# Mutating a minibinder against the quinol monooxygenase YgiN

Target, bacterial quinol monooxygenase YgiN: MLIVTGTIELDEDSVAPAREAARVMMEETRREDGCLTYEFAQVIGTETRFRIYEEWRDRAALEAHFATPHMATFRAALAGLNVVSRRLVTISDGRIEPL

Starting minibinder: SNEEELLRKLPIVIRIFKLLERLFELKESGDESPETKAEMKRIQKEITALVAIFFNKPEEFMPALQLLKEVDPELYKKAEEMLEKYKV

The two are predicted to dock like this:
Amino acid sequence: MLIVTGTIELDEDSVAPAREAARVMMEETRREDGCLTYEFAQVIGTETRFRIYEEWRDRAALEAHFATPHMATFRAALAGLNVVSRRLVTISDGRIEPL
Amino acid sequence: SNEEELLRKLPIVIRIFKLLERLFELKESGDESPETKAEMKRIQKEITALVAIFFNKPEEFMPALQLLKEVDPELYKKAEEMLEKYKV
């Protein structure tokens, strides 16, 4: 199981169109085989910062995700916006247990 | 047909990536003038509107992008470079 997580920072004018593109992206991605969790969350107390949290069954599922039609559409949407900064990481070998 | 639909969508995809090319040129210029910022905002709004055409039909965007590889390989190469950093 792989975790993909991090943050994206936008300028103010990009927030509304990014939220719409992200809504469509989340709906499509959650239907993918091997997608366990897929969330874009606006950070409380900020207007422009988004937390990204994803869980994938394995690396093959994540690589298939990068090749999807909805990923291509989403990339084009983000490229047309002002993404001020982006930092995403993968976390592998994680064990999930109840708190 | 699938070919007729692709030919209809290809001009939209070409327009998206030509606008992206222009937007990135303006960003790289470092020009902070009000005129340049206004042009960038107009370009961003047009790109947003054009890409939204594919939100309900993402399966149409990727084949049109692949057709672009055949008809304008240089624009296709730039398109891939522009999109590479937005893996999410």

Every structure and every effect on binding described here was predicted by computation, not measured.

## The central helices

The first mutant combined V51D, P58Y and F61L. In the starting design, which served as the reference, Val51 lay against the target's Ala76 and Ala77, Pro58 against Pro69 and His70, and Phe61 against Ala72, Thr73 and Ala76. The set was expected to hurt severely, and no reliable pose emerged. A charge facing alanines, a bulky ring replacing proline and a smaller residue at 61 were all plausible causes.

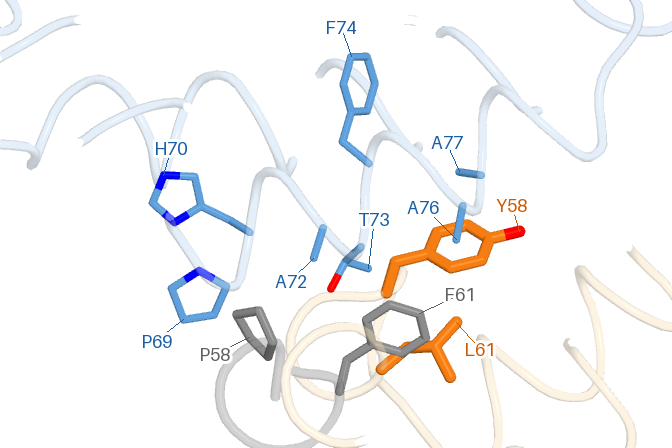
P58Y and F61L near target Pro69, His70, Thr73 and Ala76, with old side chains gray, new ones orange and target residues blue. The close-ups each come from a single predicted structure, whose polar contacts are dashed; the description keeps to bonds found in a majority of the models.

Q44Y and F61V changed a helix 2 glutamine that grazed the target's Gly80, Leu81 and Asn82, along with the same helix 3 phenylalanine. This mutant was far inferior by the score and could not be placed with confidence. Valine may have been too short to cover the target helix, although Tyr44 could share the blame.

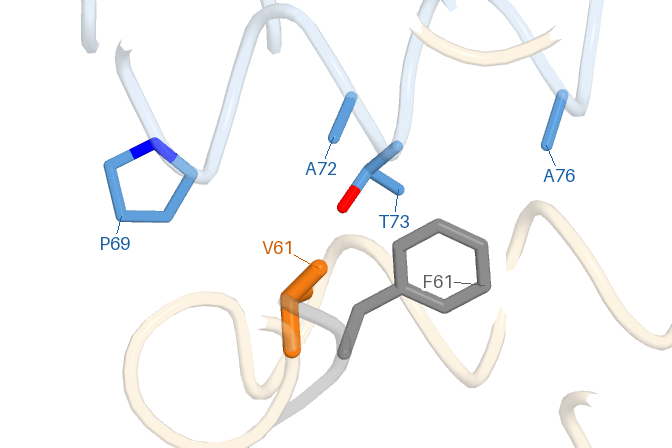
F61V beside target Pro69, Ala72, Thr73 and Ala76.

E35K reversed a helix 2 charge that had no lasting contact with the target. It was expected to hurt. Lys35 made no steady contact either, but binder Phe55 lost the target's Glu20 and Ala21, and Leu23 lost Gly80, which Gln44 and Thr48 now engaged. Any effect was presumably indirect.

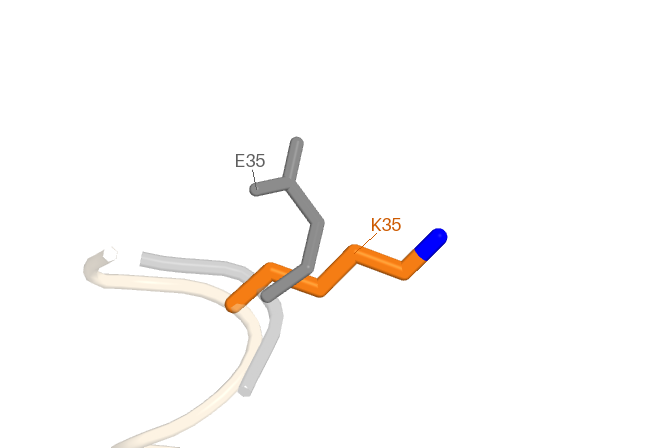
E35K, with no target residue near enough to draw.

M40I, F55Y and Q66E came together. Of the old residues, only Phe55, on helix 2, held steady contacts, with the target's Glu20, Ala21, Val24 and Thr73. The mutant was superior by the score and became the reference. Tyr55 kept those partners, while Ile40 and Glu66 had none. Binder Lys27 and Gln44 gained hydrogen bonds to target Asn82, and Pro58 traded target Pro69 for Glu28. The new bonds may have helped, but no single mutation could be credited.

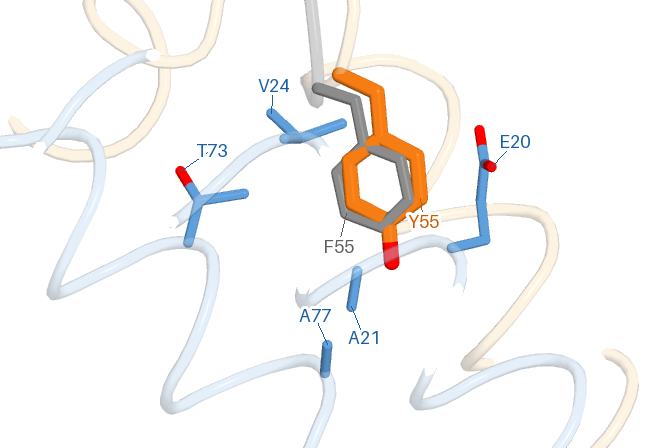
F55Y among target Glu20, Ala21, Val24 and Thr73.

## The tail and the interface edges

V88A shortened the binder's terminal residue, whose side chain nestled among the target's Phe40, Ile52, Phe74 and Leu88 while its backbone hydrogen-bonded to Tyr38 and His65. The score was essentially unchanged, and valine stayed. Ala88 only brushed target Phe66, Arg86 and Leu88, suggesting that the hydrophobic pocket mattered less than its contacts implied.

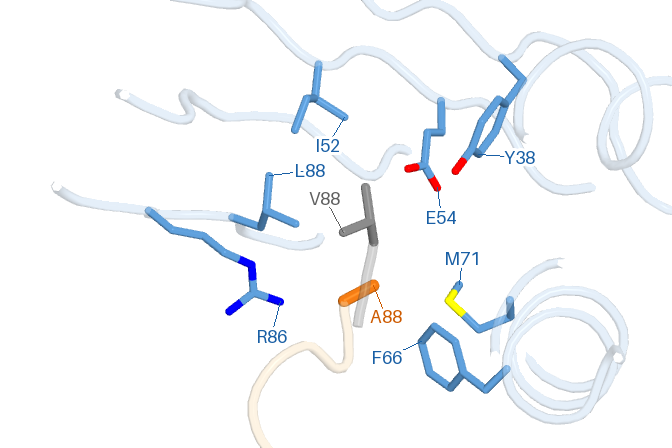
V88A near target Tyr38, Ile52, Phe66, Arg86 and Leu88.

On helix 3, M62T replaced a methionine resting on the target's Pro69 and Ala72. It was expected to help and was carried forward. Thr62 hardly reached either residue, but binder Pro58 returned from target Glu28 to Pro69, and Tyr55 left Thr73. The shorter side chain may have let helix 3 settle more comfortably.

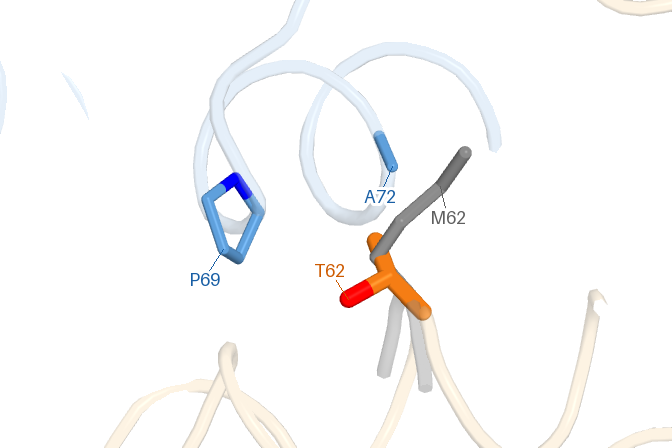
M62T next to target Pro69 and Ala72.

V88F put a ring where valine occupied the target's Phe40, Ile52, Phe74 and Leu88 pocket. It was neither superior nor inferior by the score and was not adopted. Phe88 retained valine's contacts and added target Ile8, Leu78 and Arg86. As with alanine, side-chain size seemed to matter little here.

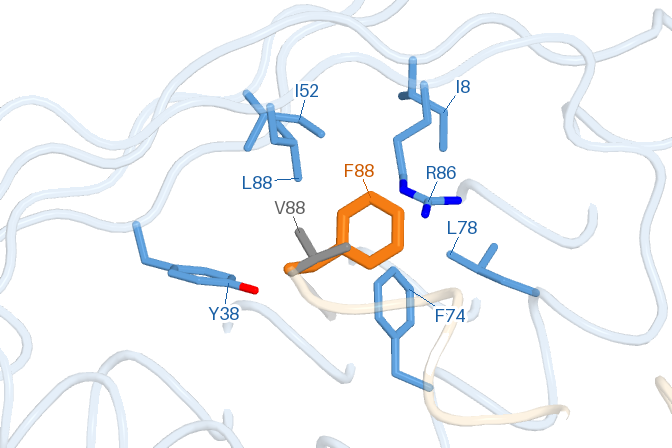
V88F among target Ile8, Ile52, Phe74, Leu78 and Leu88.

Y55R exchanged the ring lying on the target's Ala21 and Val24 for a flexible, charged chain. The mutation was expected to hurt. Arg55 touched target Glu20 and Val24 without forming a salt bridge, and binder Gln44 lost a hydrogen bond to the Gly80 backbone. This small nonpolar patch probably suited an aromatic face better.

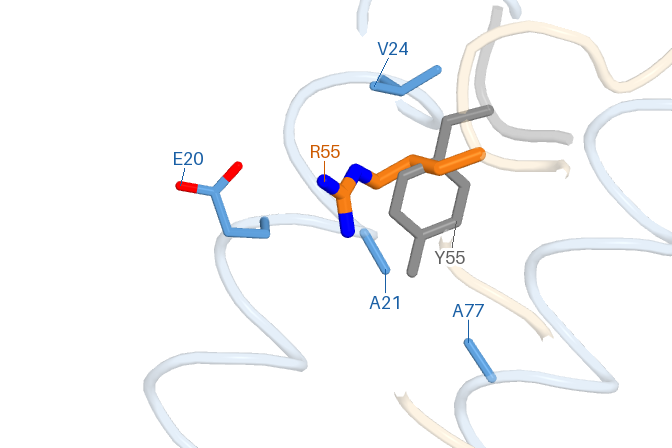
Y55R beside target Glu20, Ala21 and Val24.

The next mutant carried K41F, L83E and V88A. Lys41 had formed a salt bridge with target Asp13, Leu83 had leaned on Arg75 and Ala76, and Val88 had sat in the pocket. By the score, the combination was inferior. Phe41 scarcely met Asp13, Glu83 kept only Arg75, and Ala88 moved to Phe66. Binder Lys87 also lost its hold on target Phe66 and Arg86. Since V88A alone had been neutral earlier, the lost salt bridge or lost leucine packing seemed the likelier cause.

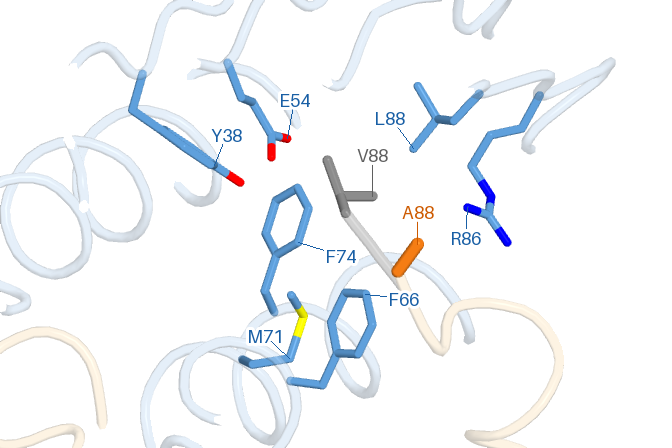
V88A near target Tyr38, Phe66, Phe74 and Leu88.

L20Q and E59A altered a helix 1 leucine touching target Ala79 and a helix 3 glutamate skimming Pro69. Together they were expected to hurt. Gln20 still met Ala79 and added a hydrogen bond to the Ala76 backbone, Ala59 remained marginal, and binder Gln44 lost its bond to Gly80. A polar group may have fitted poorly among the alanines, though the mutations were not separated.

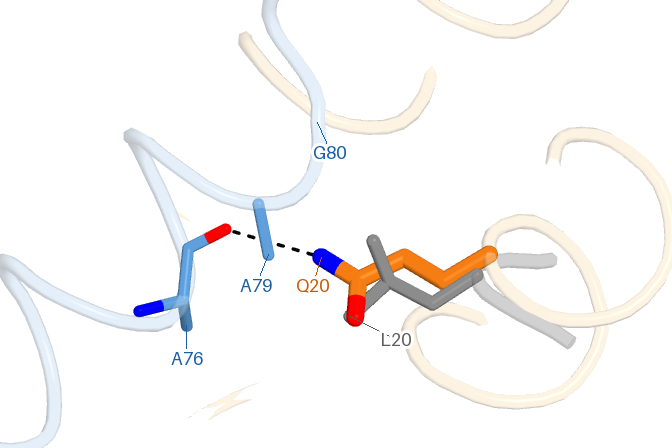
L20Q facing target Ala76, Ala79 and Gly80.

N56K, in the loop after helix 2, and P63A, within helix 3, replaced residues with no persistent target contact. The pair proved superior by the score and entered the reference. Neither new residue engaged the target steadily, but binder Glu59 now packed against Pro69. Removing a proline could have steadied helix 3, although Lys56 may have contributed too.

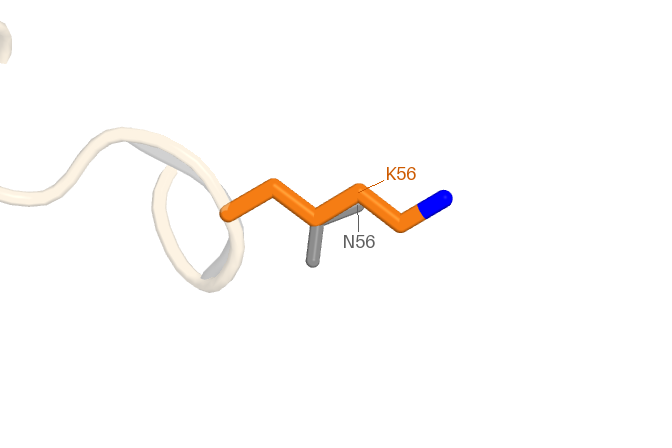
N56K, with no target residue close enough to show.

## The tail and the helical face

Y86R and K87Q changed neighbouring tail residues. Tyr86 had covered the target's Arg75, Leu78, Ala79 and Val83. Lys87 had touched Phe66, hydrogen-bonded through its backbone to target Arg86, and sat near the like charge of Arg75. No appreciable effect was expected, and the reference stood. Gln87 replaced the likely repulsion with a hydrogen bond to Arg75, but the binder's new Arg86 missed Val83, and Lys85 lost its backbone bond to target Arg86. Gains and losses may have cancelled.

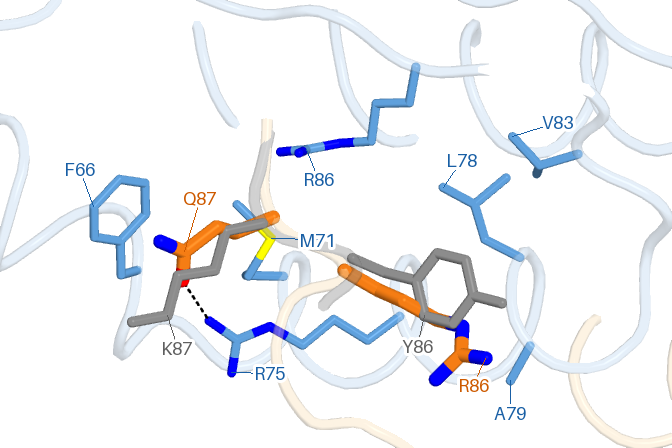
Y86R and K87Q near target Phe66, Arg75, Leu78, Ala79 and Val83.

Y86F removed only the hydroxyl from the ring on the target's Arg75, Leu78, Ala79 and Val83. The score stayed about level, so tyrosine remained. Phe86 kept the same partners, suggesting that the hydroxyl added little.

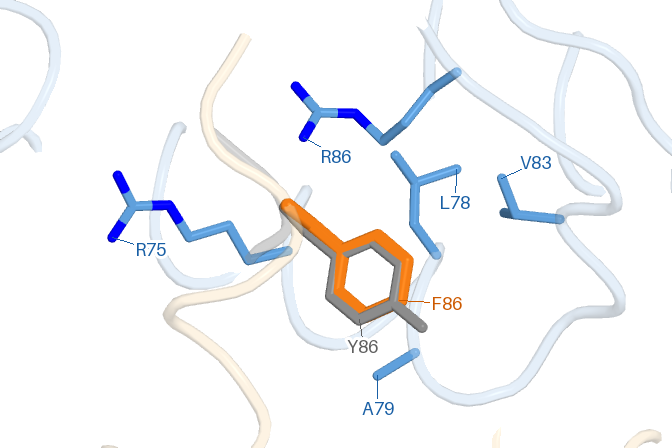
Y86F against target Arg75, Leu78, Ala79 and Val83.

V51H, F61W and K87W enlarged the valine on target Ala76 and Ala77, the phenylalanine on Ala72, Thr73 and Ala76, and the lysine by Phe66 and Arg75. They were expected to hurt greatly, and the binder's position became uncertain. Extra bulk at 51 and 61 may have held the helices apart.

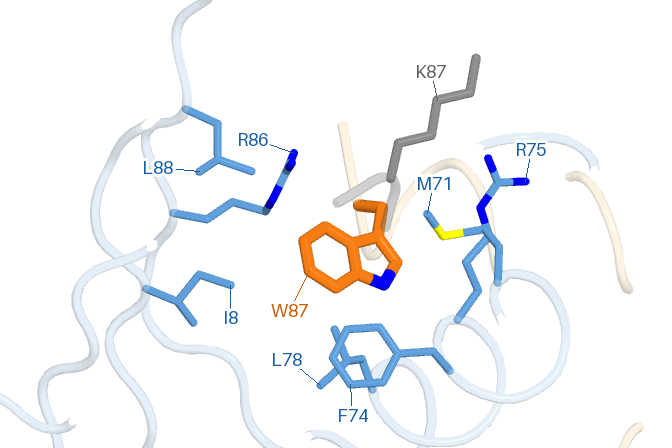
K87W near target Met71, Phe74, Arg75 and Arg86.

In the L20F, F61A and L83Y mutant, the replaced residues had all lined one target helix: Leu20 at Ala79, Phe61 at Ala72, Thr73 and Ala76, and Leu83 at Arg75 and Ala76. It was far inferior by the score, with no dependable pose. Alanine probably left a gap at 61, and the new rings may have crowded their surroundings.

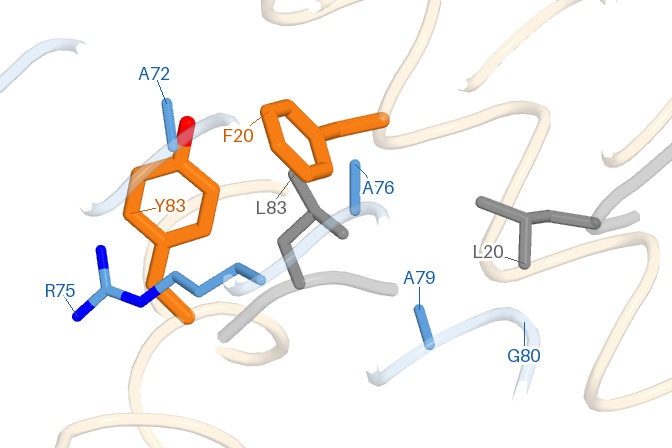
L83Y and L20F near target Arg75, Ala76, Ala79 and Gly80.

F61Q and L83E made polar the residues that shared target Ala76, with Phe61 also reaching Ala72 and Thr73, and Leu83 reaching Arg75. The pair was expected to hurt badly and yielded no trustworthy complex. Glu83 had appeared before in a mutant that kept a pose, which pointed toward the loss of Phe61.

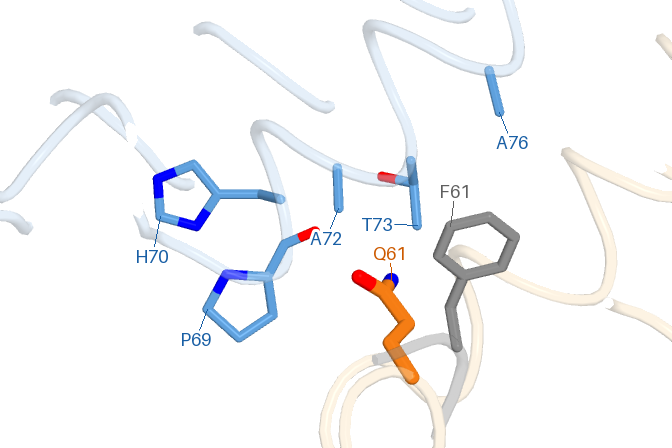
F61Q beside target Pro69, Ala72, Thr73 and Ala76.

Q44L, Y55F and Y86F each removed a polar group. Gln44 had hydrogen-bonded to target Asn82 and the Gly80 backbone, Tyr55 had rested on Ala21 and Val24, and Tyr86 on Arg75, Leu78, Ala79 and Val83. The score marked this mutant as greatly inferior, and its pose was unresolved. Phe86 alone had been neutral and Phe55 had served in the starting design, so suspicion fell on Leu44, whose side chain cannot form hydrogen bonds.

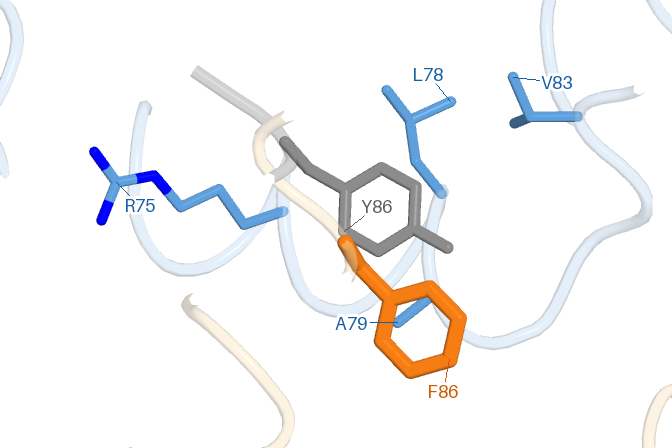
Y86F next to target Arg75, Leu78, Ala79 and Val83.

P58L, F61E and K87M replaced the proline on target Pro69 and His70, the phenylalanine on Ala72, Thr73 and Ala76, and the lysine near Phe66 and Arg75. The combination was expected to hurt heavily, and no convincing placement was found. Burying a carboxylate at 61 would plausibly be costly, though the other mutations were not cleared.

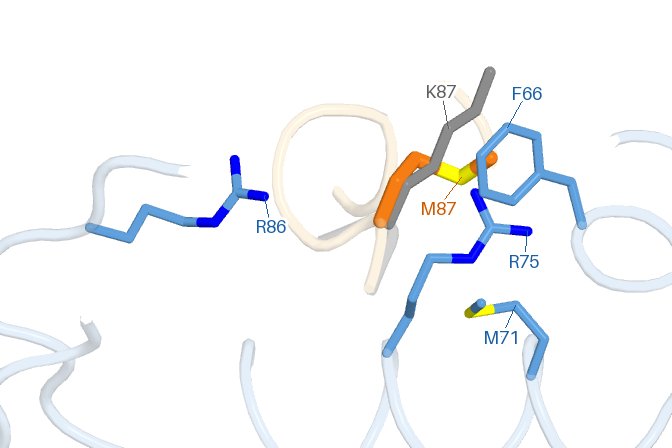
K87M near target Phe66, Met71, Arg75 and Arg86.

T62K lengthened the helix 3 residue that now lay against target Pro69. It was expected neither to help nor to hurt, and threonine was kept. Lys62 retained Pro69 and added a hydrogen bond to the target's Ala67 backbone. Because this long chain matched threonine, size alone was unlikely to explain the earlier gain over methionine; polarity may have mattered.

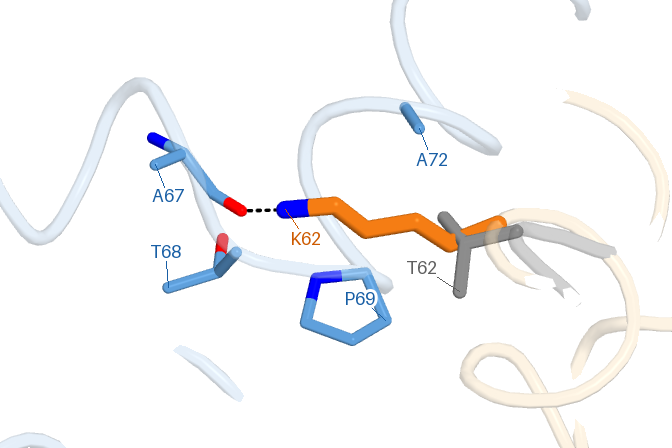
T62K beside target Ala67, Thr68, Pro69 and Ala72.

## The whole interface

The best design carried M40I, F55Y, N56K, M62T, P63A and Q66E. It was far superior to the start by the score, and its interface was confidently predicted.

Final minibinder: SNEEELLRKLPIVIRIFKLLERLFELKESGDESPETKAEIKRIQKEITALVAIFYKKPEEFTAALELLKEVDPELYKKAEEMLEKYKV

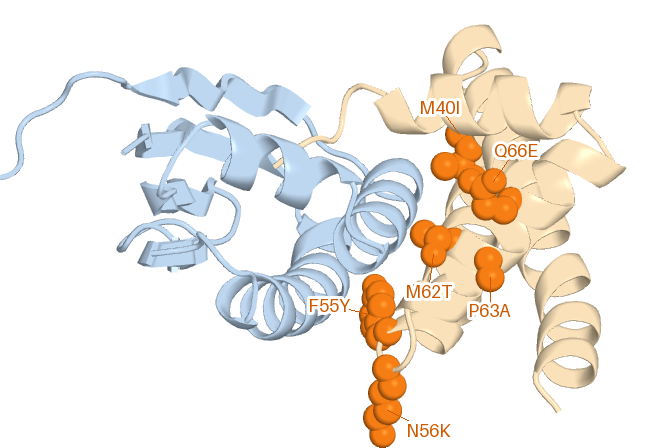
The final complex, with the target pale blue, the binder pale orange and the side chains that differ from the start as orange spheres.

The predictions favored close nonpolar packing along the target helix from Pro69 to Gly80, supplied by binder Leu20, Leu23, Ile47, Val51, Pro58, Phe61 and Leu83. Phe61 looked central: every mutant that replaced it lost a reliable pose, although it was never changed alone.

Around that core, they favored an aromatic ring at binder position 55 over target Ala21 and Val24, and threonine or lysine rather than methionine at 62. The preferred designs also kept Lys27 and Gln44 hydrogen-bonding to the target's Gly80 to Asn82 stretch, and Lys41 paired with Asp13. The tail was more permissive, accepting tyrosine or phenylalanine at 86 and alanine, valine or phenylalanine at 88.

The changes to avoid, judged mostly from combined mutations, were charge or extra bulk against the alanine-rich helix, arginine at 55, and loss of the polar side chains at 41 and 44. Added contacts did not ensure better predicted binding, while mutations outside the contact surface could shift it either way.